Editing an antibody Fv against a Desulforhabdus HicB family protein

The starting design is an antibody Fv modelled against a HicB family protein from Desulforhabdus, possibly a single domain of it. Residues are numbered sequentially along each chain, and binder residues are marked heavy or light.

Target: MFALYQPDGGIFGVGETIEAARADAAEWLDGGLDEANRAEISSPDRHDTGNKLYIRECTERLAAAIRKEAGTVVFDINDKGMLDLVEVID

Starting design: VH: QVQLVQSGAEVKKPGASVKVSCRASGYTITDYLSSWVRQAPGQGLEWMGWIFLFIGRTDYSQKLQGRVTMTTDTSTNTVYMELRTLQSDDTAVYYCARSWVNLSGNIRPHGLDVWGQGTTVTVSS VL: DVVMTQSPLSLPVTLGQPASISCRSSQSVLRNDEHNYLNWFQQGPGQSPRRLIYKASNRDSGVPDRFSGSGSGTDFTLKISRVEAEDVGVYYCMQNLKRPWTFGGGTKVEIK

All structures and binding outcomes here are computed, and none is measured.

Heavy CDR-H3 lies against the target's strands, with heavy G105 and V73's partner, heavy S104, pairing backbone to backbone with target I11 and V73, respectively. Heavy I107 also bonds to I11, while heavy W50, F52, R108 and P109 gather around target W28. The light chain supplies mostly polar contacts: light R31 pairs with target D24 and E69, light E34 with K68, light K55 with E69, and light R99 with D30.

The first step makes light K55->R and light R99->Y, and predicted affinity falls. Light K55 forms a salt bridge with target E69, while light R99 lies along E27 and W28 and pairs with D30. Tyrosine cannot supply that charge, but the variant has no reliable pose to show which edit matters.

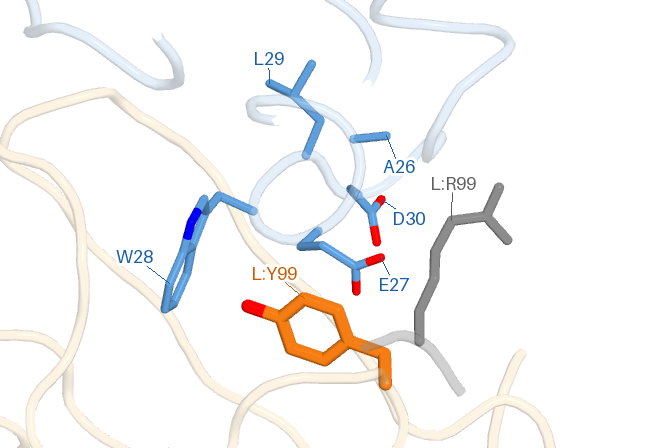
Light R99->Y beside target E27, W28 and D30, with the old side chain gray, the new one orange and target residues blue. Throughout, dashed lines are the polar contacts of just the one model drawn; the description keeps to bonds found in a majority of the models.

Light H35->R with light R99->H gives a large predicted loss. Light H35 rests against target E69, and the new contacts cannot be placed with confidence. Histidine at light 99 is shorter than arginine and mostly neutral, so it may serve target D30 poorly.

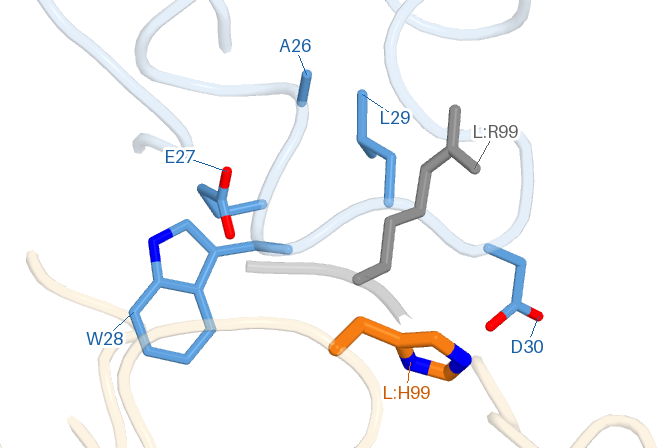
Light R99->H near target E27, W28 and D30.

Heavy G56->Y with light K98->I is computed to be unfavorable. The original residues only graze target N51 and E27, respectively, and the variant's pose is uncertain. The contacts do not explain this loss.

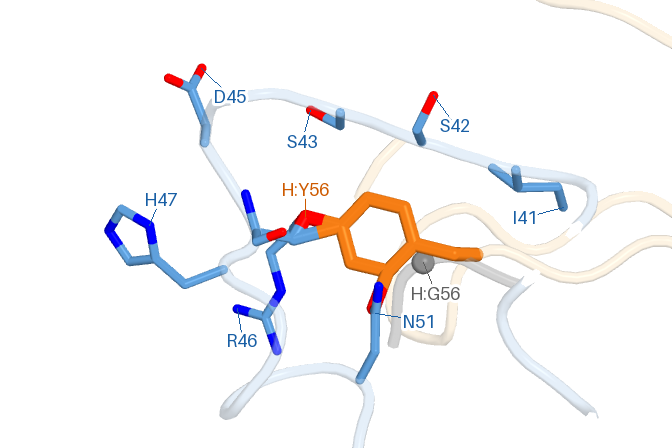
Heavy G56->Y with target R46, H47 and N51.

With heavy G105->N and light R31->Y, the modelled interface deteriorates sharply. No dependable pose emerges. A side chain at heavy 105 may crowd the backbone pairing with target I11, and tyrosine at light 31 lacks the charge that engages D24 and E69.

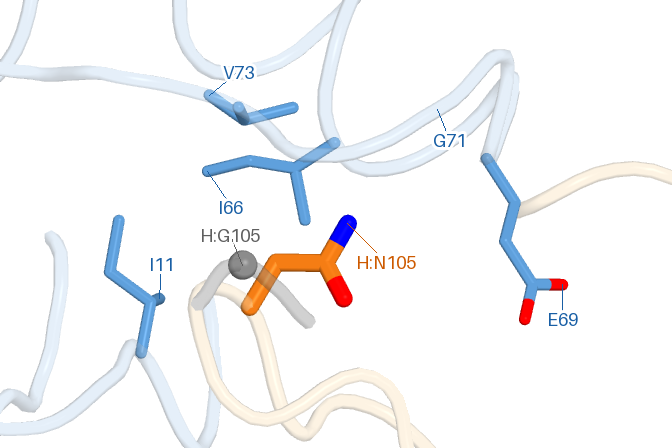
Heavy G105->N among target I11, I66, E69 and V73.

The next step, light N32->Q with light K98->R, brings a predicted loss. The longer glutamine leaves target R67 to hydrogen-bond with D24 and the V14 backbone, and light R98 pairs with E27. However, light R31 and Y37 lose their polar links to target E69, and light D33 approaches its like charge. Disturbing CDR-L1 may cost more than the new bonds return.

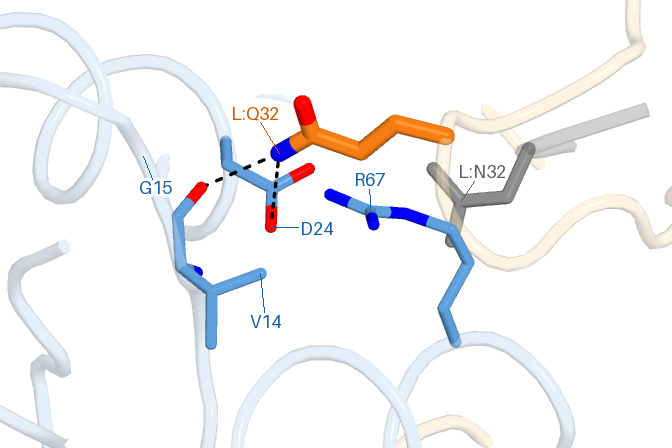
Light N32->Q with target V14, D24 and R67.

Heavy F54->Y with heavy I107->V is computed to be favorable. Heavy 54 shifts its contact from target G9 to Q6, whose amide suits a ring with a polar tip. The smaller valine gives up target W28 but keeps G10, I11, F12 and the backbone bond, while heavy R108 loses its pairing with D24. Either edit could be responsible, and both are carried forward.

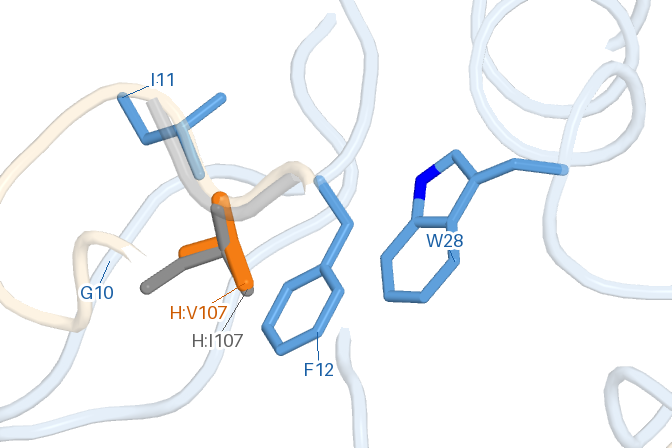
Heavy I107->V against target G10, I11, F12 and W28.

After heavy I55->L and heavy S104->E, predicted affinity rises. Leucine keeps the hydrophobic contacts with target F12 and L29, though a backbone bond to N51 goes. Glutamate retains the backbone pairing with V73 and leans on T72. Heavy Y54 now hydrogen-bonds to target Q6, perhaps outweighing the bond light N32 loses to R67. Both edits join the best design so far.

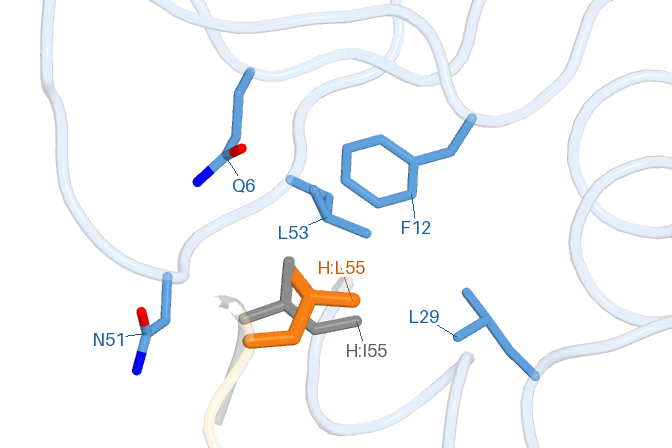
Heavy I55->L near target F12, L29 and N51.

Heavy L55->V with light N32->P lowers predicted affinity. The shorter valine reaches target F12 but no longer L29, and proline only brushes R67. Light E34 also loses its salt bridge with K68, so looser contact on both chains is a plausible cause.

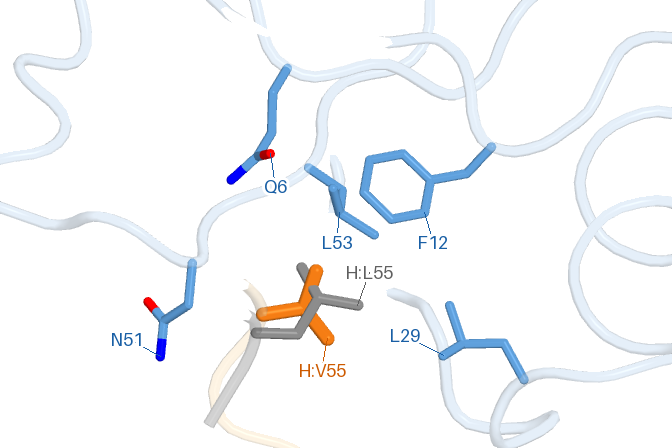
Heavy L55->V with target F12 and L29.

Heavy R108->W with light E34->R is computed to be strongly unfavorable. Heavy R108 pairs with target D24 and E27 in the model preceding this step, and light E34 with K68. The variant cannot be posed reliably, but the likely trouble is charge: one edit removes a cation beside acids, and the other puts one beside a lysine.

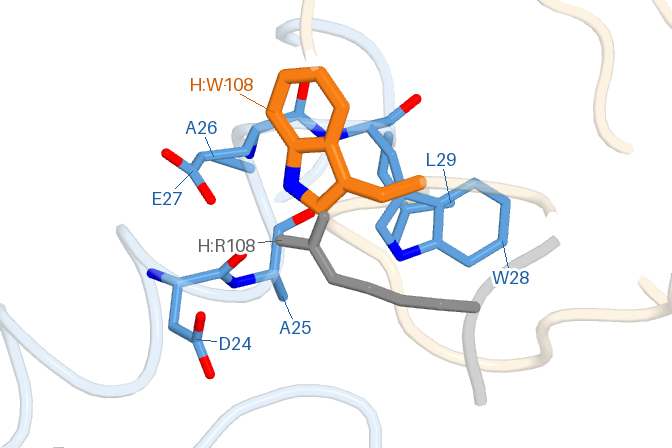
Heavy R108->W near target D24, E27 and W28, with the variant laid onto the earlier design's pose.

Heavy N106->S with light R99->K yields a predicted gain. The smaller serine still sits against target I66 and E69. Lysine keeps the backbone bond to E27 and forms a salt bridge with D30, which the arginine no longer makes in the best design so far. That may compensate for light E34 losing its pairing with K68. Both edits are kept.

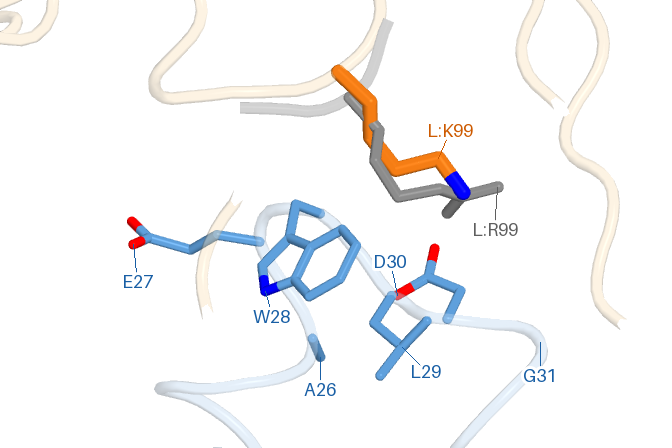
Light R99->K beside target E27, W28 and D30.

With heavy S106->N and light Y37->N, the modelled interface deteriorates. The restored heavy N106 adds a hydrogen bond to the target I66 backbone. Light N37, much shorter than tyrosine, loses both the bond and the packing with E69, which may outweigh that addition.

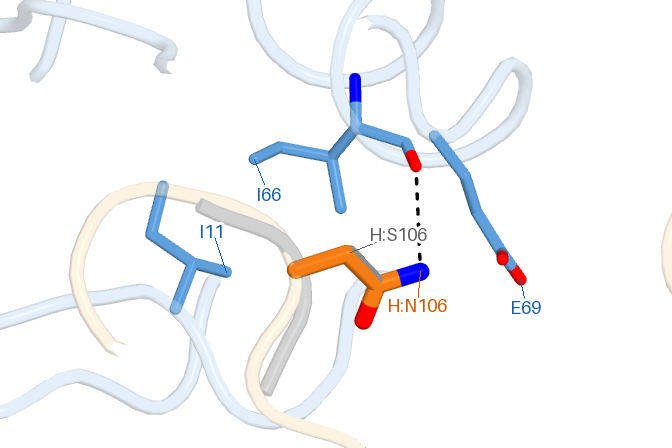
Heavy S106->N with target I11, I66 and E69.

Heavy R57->A with light Y37->F leaves predicted affinity about unchanged, and neither edit is kept. Alanine drops the hydrogen bond to the target G31 backbone and scarcely meets G32. Phenylalanine loses the bond to E69 but still lies against it. Both bonds appear dispensable, and the ring at light 37 may matter more than its hydroxyl.

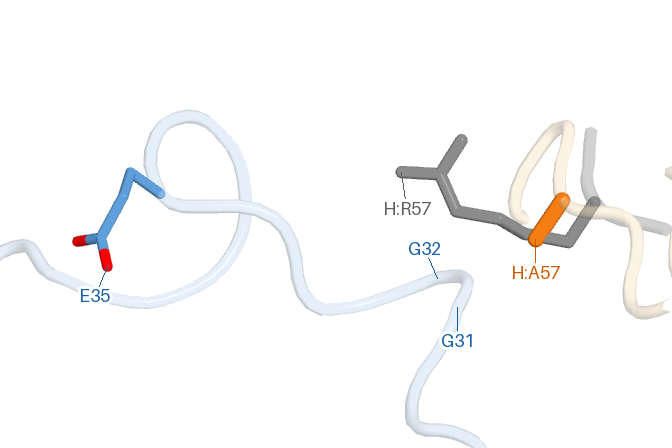
Heavy R57->A near target G31 and G32.

Heavy E104->S with light N32->I produces a large predicted loss. Serine preserves the backbone pairing with target V73, but isoleucine trades steady contact with R67 for glancing ones. Heavy S106 leaves I66 and E69, light R31 loses E69, and light D33 moves near that acid. The loss plausibly reflects this wider disruption around target E69.

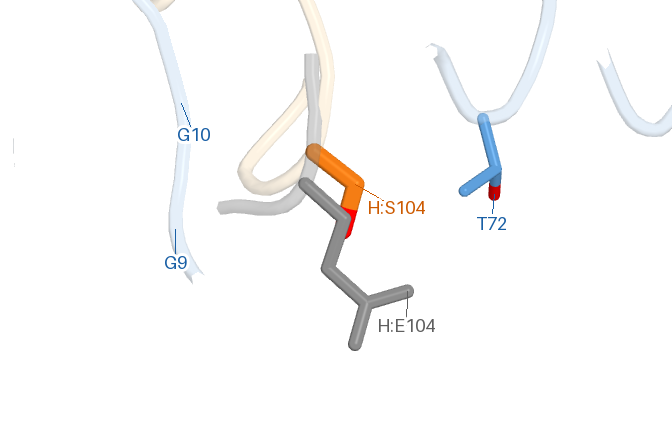
Heavy E104->S with target G9, G10 and T72.

Predicted affinity falls steeply with heavy V107->L and light Y37->S. The variant has no trustworthy pose. Leucine branches farther from the backbone than valine or isoleucine and may fit poorly against target G10, I11 and F12, while serine removes the ring beside E69.

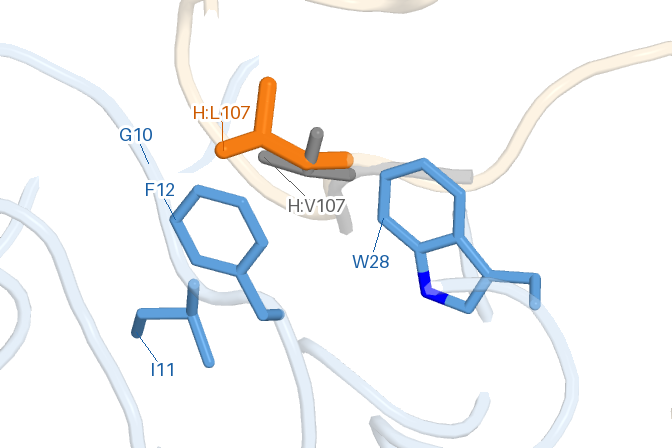
Heavy V107->L by target G10, I11, F12 and W28.

Heavy L55->R with light E34->I is computed to be unfavorable. Arginine finds target Q6, a salt bridge with D8 and a backbone bond to N51, but abandons F12 and L29. Isoleucine still touches K68. The new polar contacts seem a poor exchange for hydrophobic packing, although the light-chain edit may contribute.

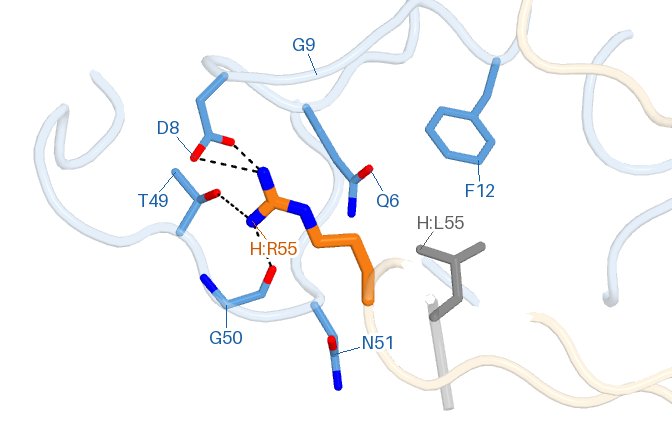
Heavy L55->R among target Q6, D8, F12 and N51.

Restoring two starting residues, heavy Y54->F and heavy S106->N, gives a predicted loss. Phenylalanine stays against target Q6 but cannot hydrogen-bond to it, while asparagine touches I66 and E69 as serine does. The missing hydroxyl is the visible difference, though heavy N106 appears in both steps that reverse the serine, and neither isolates it.

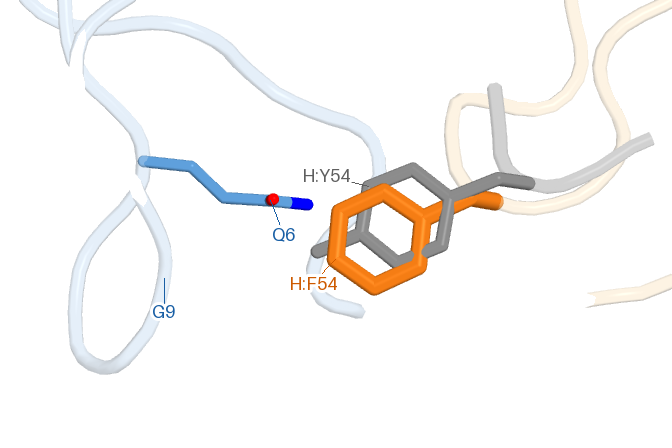
Heavy Y54->F with target Q6 and G9.

With heavy P109->F and light R31->K, the modelled interface deteriorates markedly. Phenylalanine touches target W28 and heavy V107 regains it, but heavy L33, W50 and F52 all lose it, suggesting that the bulky ring disrupts the pocket. Light K31 keeps D24 but switches from E69 to E27.

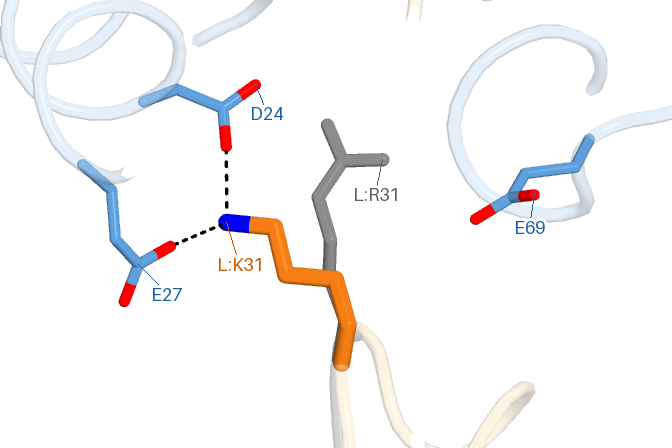
Light R31->K with target D24, E27 and E69.

Heavy L33->P with light K99->T makes predicted affinity fall. Proline loses contact with target W28. Threonine keeps W28 and bonds to the E27 backbone but gives up D30. Heavy R57 and R108 gain polar contacts, which apparently do not make up for these losses.

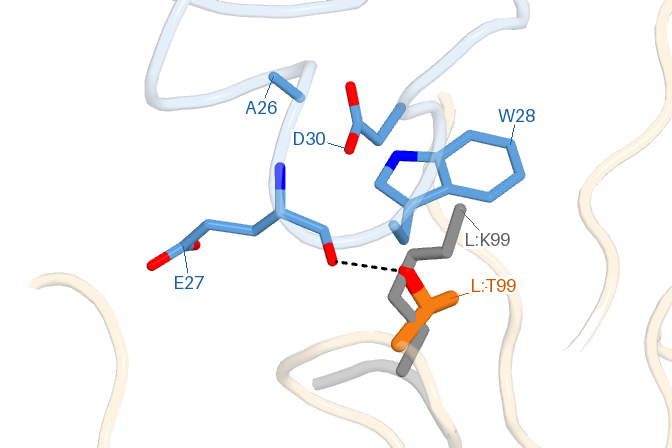
Light K99->T near target E27, W28 and D30.

The best design overall carries heavy F54->Y, I55->L, S104->E, N106->S and I107->V, plus light R99->K. Its modelled interface is confident, and it represents a large predicted gain over the start.

Final design: VH: QVQLVQSGAEVKKPGASVKVSCRASGYTITDYLSSWVRQAPGQGLEWMGWIFLYLGRTDYSQKLQGRVTMTTDTSTNTVYMELRTLQSDDTAVYYCARSWVNLEGSVRPHGLDVWGQGTTVTVSS VL: DVVMTQSPLSLPVTLGQPASISCRSSQSVLRNDEHNYLNWFQQGPGQSPRRLIYKASNRDSGVPDRFSGSGSGTDFTLKISRVEAEDVGVYYCMQNLKKPWTFGGGTKVEIK

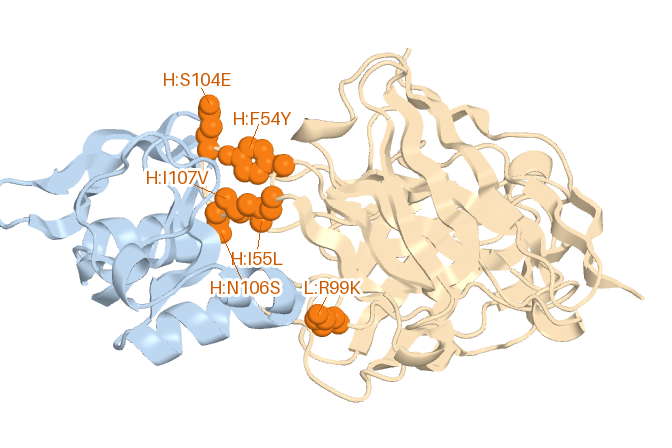
The whole final complex, with the target pale blue, the binder pale orange and side chains that differ from the start as orange spheres.

Because the edits come in pairs, preferences at single positions remain inferences. The predictions favor a CDR-H3 that pairs its backbone with target G10, I11 and V73, with glutamate at heavy 104, small residues at heavy 105 and 106, and valine at heavy 107. They favor enclosing target W28 with heavy L33, W50, F52 and a compact P109, covering F12 and L29 with leucine at heavy 55, and offering Q6 a tyrosine at heavy 54.

For the target's acidic residues, the models favor positive charge at heavy 108 and light 31, 55 and 99, along with an aromatic ring at light 37 against E69. They disfavor removing those charges, adding bulk at heavy 105 or 109, and replacing light N32. New polar contacts that come at the expense of hydrophobic packing or the network around target E69 tend to accompany predicted losses.